The target, a Bacillales acylphosphatase: MVRYHILVTGKVQGVGFRRFTQKQAVNLKIVGWVRNKLDGTVEIEAEGKPQNMNDFITLLWQGPLRAVVDQVQSQPIRGLKGYRRFVIKRNG

The starting nanobody: QVQLQESGGGLVQAGGSLRLSCAASGSVSSSDPRTWYRQAPGKQREWVATMLSEDRPVYASSVEGRFTLSRDNAKNTVYLQMNSLKPEDTAVYYCNLLKDGRLYWGQGTQVTVSS

Here is the predicted structure of the unmutated complex.
């Protein structure tokens, strides 16, 4: 189990990105959350098995059909929060 | 460090086939996802297909049923078999690889489909 903080930049808000992220996370047994940020980015915190995390991040680079992803910045975080689900979190 | 090299592009008539190769060198694993994108002049880069871990391919709807991914692990190479090519498939095809949160890109290979 690994934990990552992820920021997605580009045309990524108002294009179904949070729902896309949640769907892929459920399929890959990734737990955590996704939210829109006021600066126009999408922020994610994710926990899962390393192989599933690589697949998850790769799919974030794709995004949903209407998205244009410029950058996916991912950083490992020490320790697990122990999330149980993948949720869409309130905007911050 | 990872390096990628695409090859196999060329000129082909509509209805024809090409096989693209994406060879990886350096510290890579068969668990490192490999993705094909394409870009036609004046258009945005378009996702084509991804070989996820455990050789699980996913395809864009515009190519599903015509394009097939495969992998040769001994050569660290992912292939894109392109059948039933159409003029709208004309583009530079790029391969990338994701390893430890970092993307590595190849230089691209030109595919031209004439009618």
């Amino acid at each position: 189990m690994v934990r990552y903080h992820i920021l997605v930049t580009g045309k990524v808000q108002g294009v179904g990105f949070r729902r896309f992220t949640q769907k892929q996370a459920v399929n890959l047994k990734i737990v955590g959350w996704v939210r829109n940020k006021l600066d126009g980015t999408v922020e994610i915190e994710a926990e899962g098995k390393p192989q599933n995390m690589n697949d998850f991040i790769t799919l974030l680079w794709q995004g949903p059909l209407r998205a244009v992803v410029d950058q996916v910045q991912s950083q490992p975080i020490r320790g697990l929060k122990g999330y149980r689900r993948f949720v869409i979190k309130r905007n911050g | 460090q990872v390096q990628l090299q695409e090859s196999g592009g060329g000129l082909v008539q509509a209805g024809g086939s090409l096989r693209l190769s994406c060879a990886a060198s350096g510290s890579v694993s068969s668990s490192d996802p490999r993705t094909w994108y394409r870009q036609a002049p004046g258009k945005q880069r378009e996702w084509v297909a991804t070989m996820l871990s455990e050789d699980r391919p996913v395809y864009a709807s515009s190519v599903e049923g015509r394009f097939t991914l495969s992998r040769d692990n001994a050569k660290n190479t992912v292939y894109l078999q392109m059948n039933s090519l159409k003029p709208e498939d004309t583009a530079v095809y790029y391969c990338n690889l994701l390893k430890d949160g970092r993307l590595y890109w190849g230089q691209g290979t030109q595919v031209t489909v004439s009618s």

The site centered on a target helix running through Gln51, Asn54, Asp55, Ile57, Thr58, Leu59, Trp61 and Gln62. The nanobody met it with all three CDR loops and framework residue Trp47. Structures and outcomes here were all computed, and none was confirmed by experiment.

Numbering is sequential along each chain rather than following an antibody scheme. Every substitution was in the binder, and each variant was compared with the baseline, the best design up to that point.

## Ser53Tyr

Ser53, in CDR2, hydrogen-bonded to the target's Gln51 and Asp55. With tyrosine there, the modelled interface deteriorated. The binder had no reliable placement, perhaps because a bulky ring could not reproduce serine's short-range bonds.

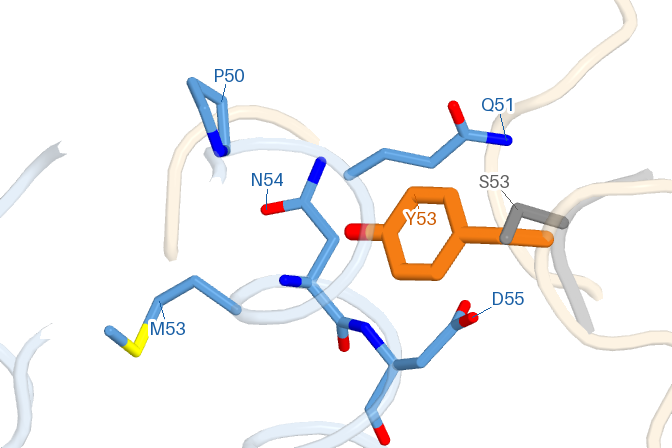
Ser53Tyr laid onto the baseline pose near target Gln51 and Asp55, with the old side chain gray, the new one orange and target residues blue. Each close-up shows one of several predicted models, with close polar atoms joined by dashes; the text follows the consensus of the predictions, so the two can differ.

## Pro57Ile + Asp100Gly

Neither Pro57 in CDR2 nor Asp100 in CDR3 touched the target consistently. The double variant ranked worse. Its pose was uncertain, and the two effects could not be separated.

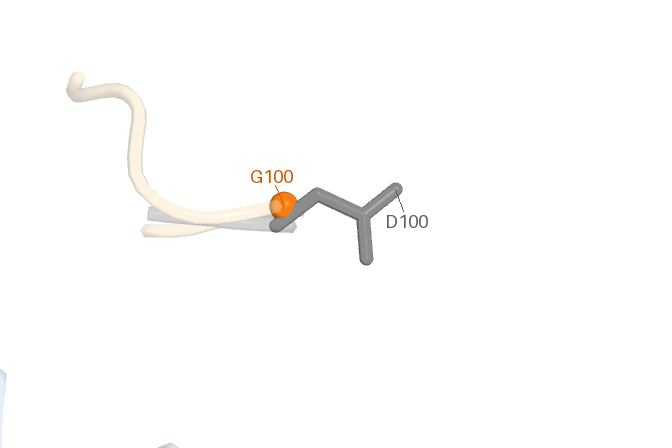
Asp100Gly overlaid on the baseline pose, with no target residue close enough to draw.

## Pro57Ile

Taken alone, the substitution at the binder's non-contacting Pro57 gave a poorer predicted binder. Docking was again uncertain. Isoleucine, which branches next to the backbone, may have suited the loop's shape badly.

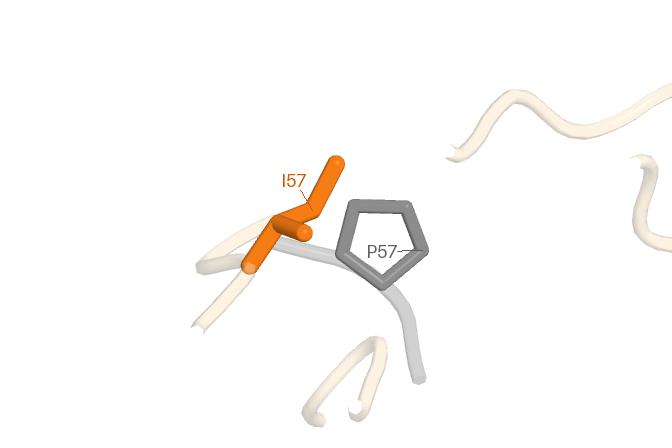
Pro57Ile, with no target residue in drawing range.

## Leu103Phe

Leu103, in CDR3, rested against the target's Trp61. Phenylalanine left the ranking essentially unchanged and was not kept. The ring reached target Ile57 too, and binder Tyr37 met Trp61, but the extra packing brought no evident benefit.

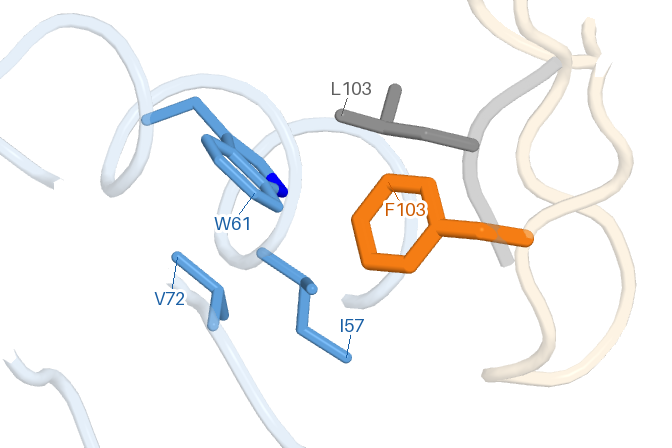
Leu103Phe beside target Ile57, Trp61 and Val72.

## Ser53Arg

Arginine replaced the binder serine that bonded to the target's Gln51 and Asp55. The variant ranked worse, with no dependable pose. A positive charge can pair with aspartate, but arginine, like tyrosine, was probably too large here.

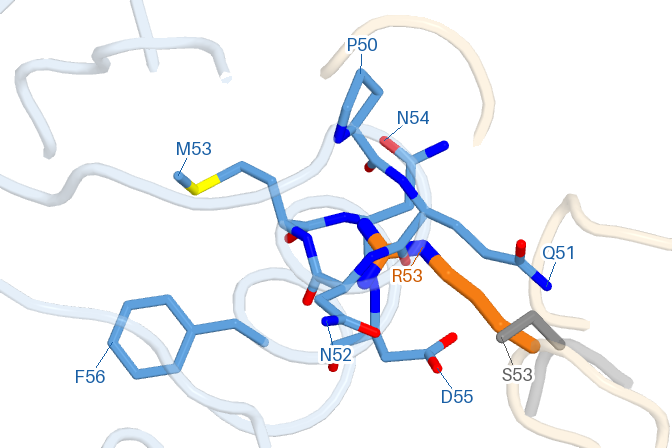
Ser53Arg superimposed on the baseline pose near target Gln51, Asn54 and Asp55.

## Val58Ile

Val58, in CDR2, had no regular partner on the target. Lengthening it to isoleucine made the modelled interface deteriorate. The pose became uncertain, for reasons the contacts did not reveal.

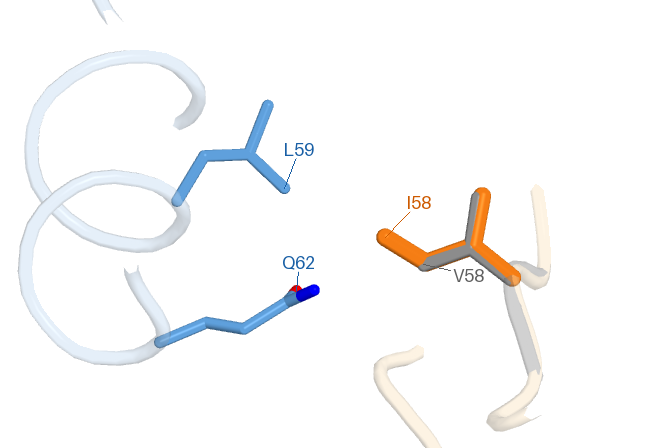
Val58Ile laid onto the baseline pose near target Leu59 and Gln62.

## Arg56Pro

The binder's Arg56 formed a salt bridge with the target's Asp55. Proline produced a poorer predicted binder that could not be placed reliably. Losing the charge pair was a likely cause, though proline could also have distorted CDR2.

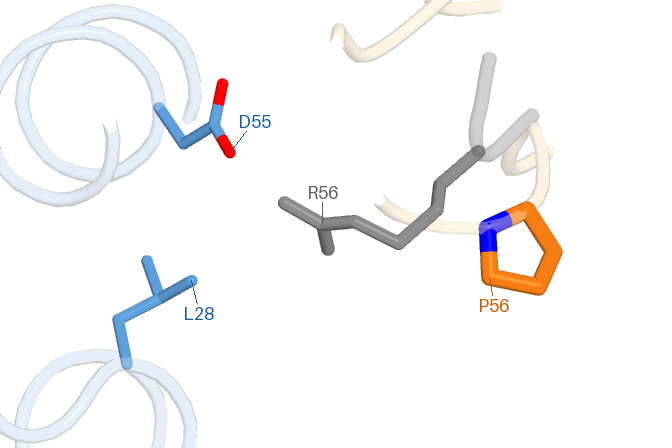
Arg56Pro overlaid on the baseline pose beside target Leu28 and Asp55.

## Leu103Tyr

Tyrosine took the place of the binder leucine lying against target Trp61. This variant ranked worse, and its docking was unclear. Since phenylalanine had been tolerated, the added hydroxyl may have been hard to accommodate.

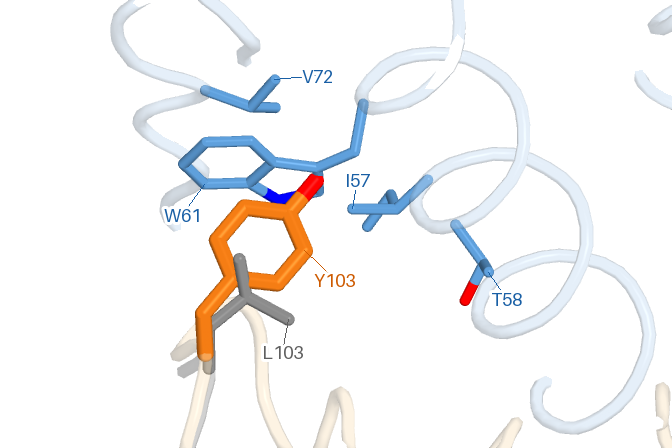
Leu103Tyr set onto the baseline pose near target Ile57, Trp61 and Val72.

## Arg102Gln

Arg102, in CDR3, made no lasting contact with the target. With glutamine, the modelled interface improved greatly, and this became the baseline. Gln102 had no steady partner either, although binder Ser31 gained a hydrogen bond to target Gln51. Removing a long, charged side chain may have helped CDR3 settle, but the contacts explained little of so large a gain.

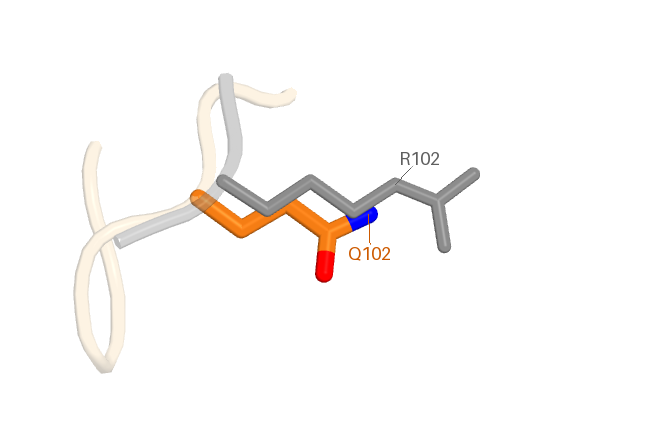
Arg102Gln, with no target residue near enough to show.

## Leu98Ile

In the new baseline, Leu98 of CDR3 lay against the target's Asn54 and Ile57. Isoleucine ranked about level and was not adopted. It added packing on target Thr58, and the backbone of binder Asp100 and Gly101 gained bonds to target Asn54, with Asp100 also reaching Tyr4. Binder Glu54 lost its bond to target Gln51, possibly offsetting these gains.

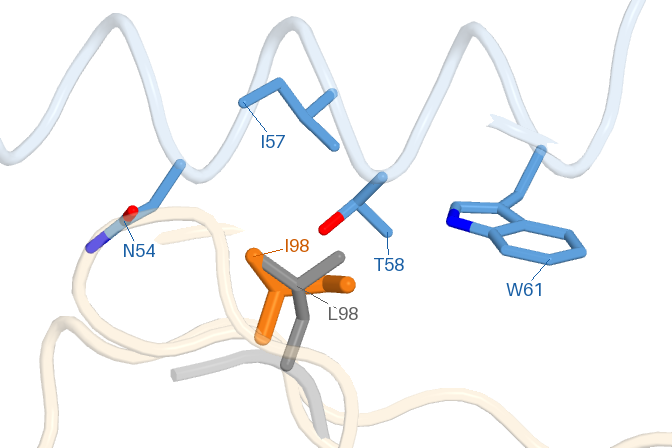
Leu98Ile among target Asn54, Ile57, Thr58 and Trp61.

## Gly101Arg

The backbone of the binder's Gly101 hydrogen-bonded to Ser74, on a target strand. Arginine made a far poorer predicted binder, with no trustworthy pose. The loop probably needed glycine's small size or flexibility to approach that strand.

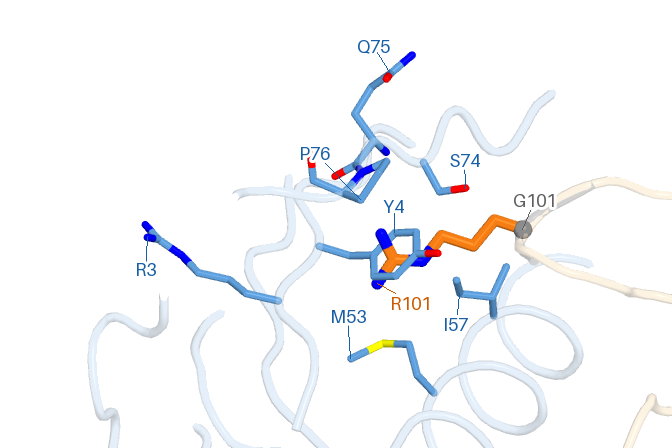
Gly101Arg laid onto the baseline pose near target Tyr4, Ile57 and Ser74.

## Leu98Val

Binder Leu98, still touching target Asn54 and Ile57, was shortened to valine. The variant ranked better and was carried forward. Val98 also contacted target Thr58, while the backbone of binder Asp100 and Gly101 bonded to target Asn54. Isoleucine had made similar contacts without a gain, so valine's smaller size may have allowed a more comfortable fit.

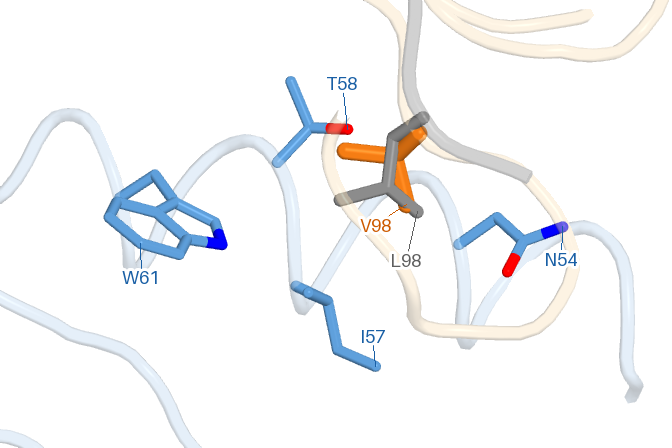
Leu98Val against target Asn54, Ile57 and Thr58.

## Asp100Gly

The binder's Asp100 now bonded to target Asn54 through its backbone. On changing it to glycine, the modelled interface deteriorated. Gly100 kept that bond and added one to target Tyr4, so the contacts did not account for the result. Two consecutive glycines may have left the loop too loose.

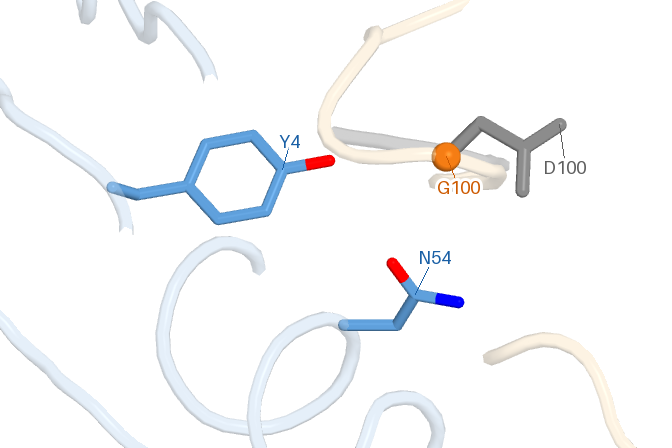
Asp100Gly next to target Tyr4 and Asn54.

## Asp55Gly + Leu103Gln

The binder's own Asp55 had no consistent target contact, while its Leu103 leaned on target Trp61. Together the substitutions ranked worse. Gln103 hydrogen-bonded to the target's Trp61 and Val72 backbone, and binder Tyr37 and Trp105 packed against Trp61. However, binder Pro33 lost contact with target Asp55, and binder Glu54 lost its bond to target Gln51. Either a looser CDR2 or a polar group at position 103 could have been responsible.

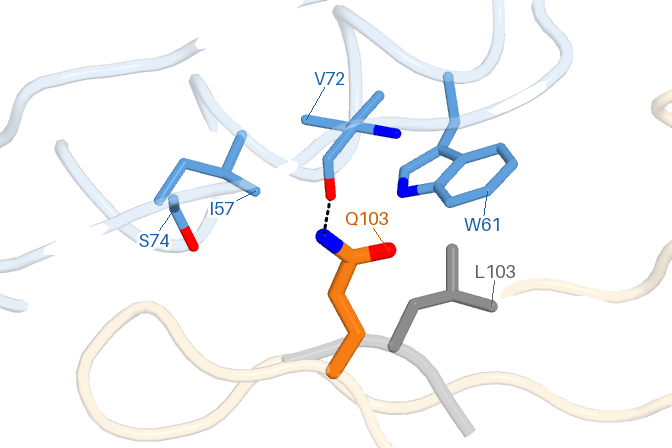
Leu103Gln near target Trp61, Val72 and Ser74.

## Gly101Pro

By this point, the backbone of binder Gly101 bonded to both Asn54 and Ser74 of the target. With proline, the modelled interface deteriorated sharply. Both bonds vanished, as did binder Val98's packing on target Asn54 and Ile57 and binder Ser31's bond to target Gln51. Binder Asp100 picked up a bond to target Ser74. Proline is rigid and lacks a backbone NH, so it probably broke a loop shape that depended on glycine.

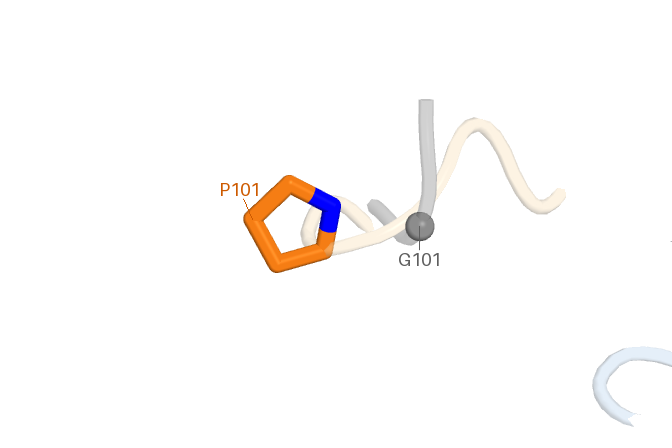
Gly101Pro, with the old binder laid onto the new pose and no target residue close enough to draw.

## Thr50Glu

Thr50, in CDR2, only grazed the target's Thr58. Glutamate ranked much worse, and the pose was unresolved. A longer, charged side chain may have been partly buried against the helix without a partner.

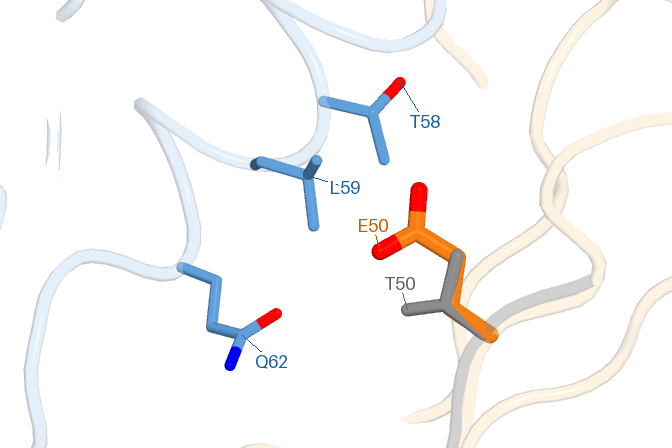
Thr50Glu superimposed on the baseline pose near target Thr58, Leu59 and Gln62.

## Pro57Leu + Lys99Arg

Binder Pro57 made no steady contact, and Lys99 in CDR3 just brushed target Asn54. The pair gave a better predicted binder, and both substitutions entered the baseline.

Neither position gained contacts. Elsewhere, framework Gln44 met target Val68, framework Arg45 bonded to the backbone of target Val69, and binder Leu52 reached target Thr58. The contacts from binder Pro33 to target Asp55 and binder Glu54 to target Gln51 dropped out. This suggested a subtle reseating, which could not be credited to either substitution alone.

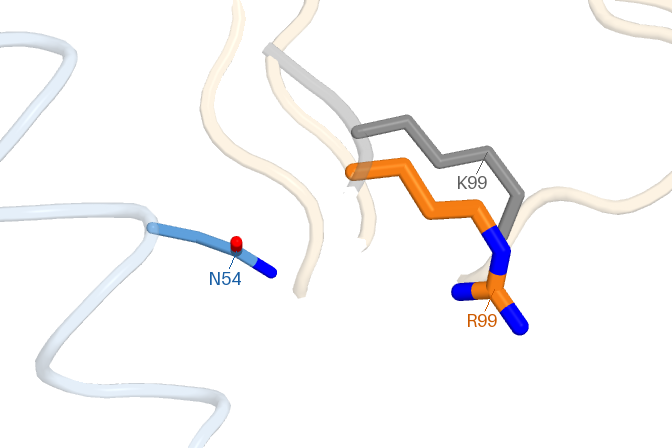
Lys99Arg beside target Asn54.

## Val98Met + Gln102Asn

Binder Val98 packed against target Asn54, Ile57 and Thr58, and binder Gln102 now bonded to the side chain and backbone of target Ser74. The combination ranked far worse. As the pose shifted, Met98 missed Thr58, Asn102 had no steady contact, and binder Arg45 lost its bond to target Val69. Methionine may have been too long, asparagine too short, or both.

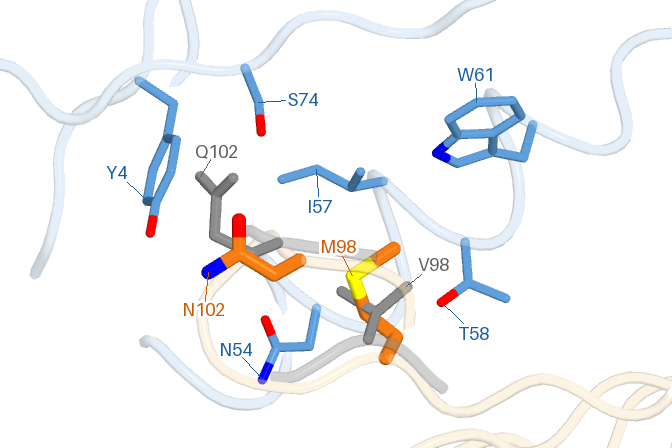
Val98Met + Gln102Asn near target Asn54, Ile57, Thr58 and Ser74.

## Leu103Ala

Binder Leu103, still against target Trp61, was trimmed to alanine. The modelled interface improved, and the substitution was kept. Ala103 retained the contact, and framework Trp105 joined it on Trp61. The smaller side chain may have eased crowding, though Trp105 had also made this contact in the lower-ranked Asp55Gly + Leu103Gln variant.

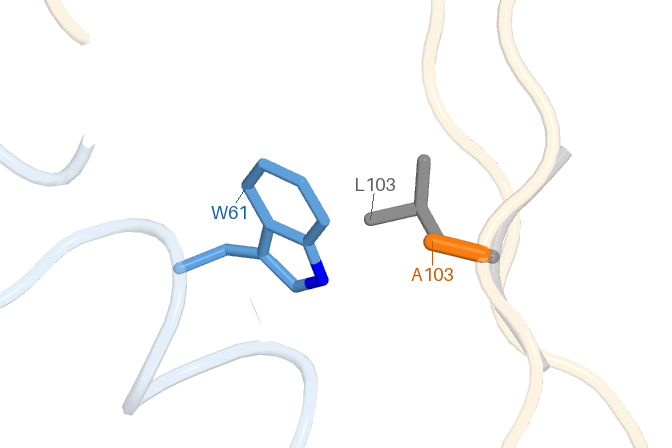
Leu103Ala against target Trp61.

## The resulting design

The best design overall: QVQLQESGGGLVQAGGSLRLSCAASGSVSSSDPRTWYRQAPGKQREWVATMLSEDRLVYASSVEGRFTLSRDNAKNTVYLQMNSLKPEDTAVYYCNLVRDGQAYWGQGTQVTVSS

It carried Pro57Leu + Leu98Val + Lys99Arg + Arg102Gln + Leu103Ala. It ranked far better than the start, and its interface was predicted with confidence.

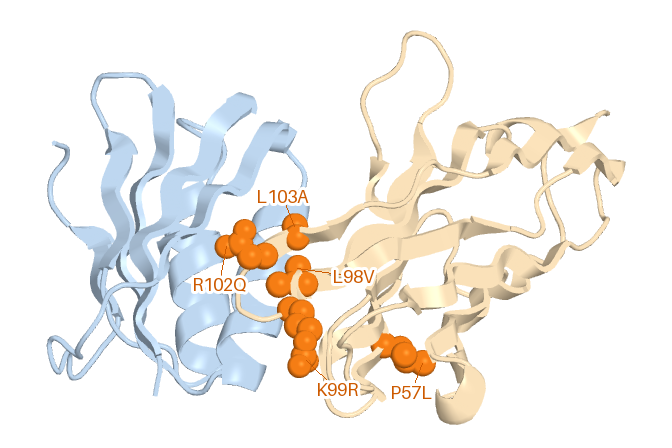
The final complex, with the target pale blue, the binder pale orange and side chains that differ from the start as orange spheres.

## What this target wants

At the polar end of the helix, the predictions favored a small hydrogen-bonding serine at binder position 53 for target Gln51 and Asp55, and arginine at 56 to pair with that aspartate. Binder Ser31 added a bond to target Gln51, while binder Pro33, Trp47 and Leu52 packed along the helix.

In CDR3, they favored compact nonpolar side chains: valine at 98 against target Asn54, Ile57 and Thr58, and alanine at 103, alongside Trp105, against target Trp61. The loop's tip did best with Asp100, Gly101 and Gln102, which together hydrogen-bonded to target Tyr4, Asn54 and Ser74, largely through backbone atoms. Framework Tyr37 and Arg45 bonded to the target backbone at Gln62 and Val69.

The predictions argued against bulk at binder position 53, glutamate at 50, proline at 56, isoleucine at 57 or 58, glycine at 100, tyrosine at 103 and replacing Gly101. Extra contacts alone did not ensure a better rank, and each single substitution that improved it made a CDR3 side chain smaller.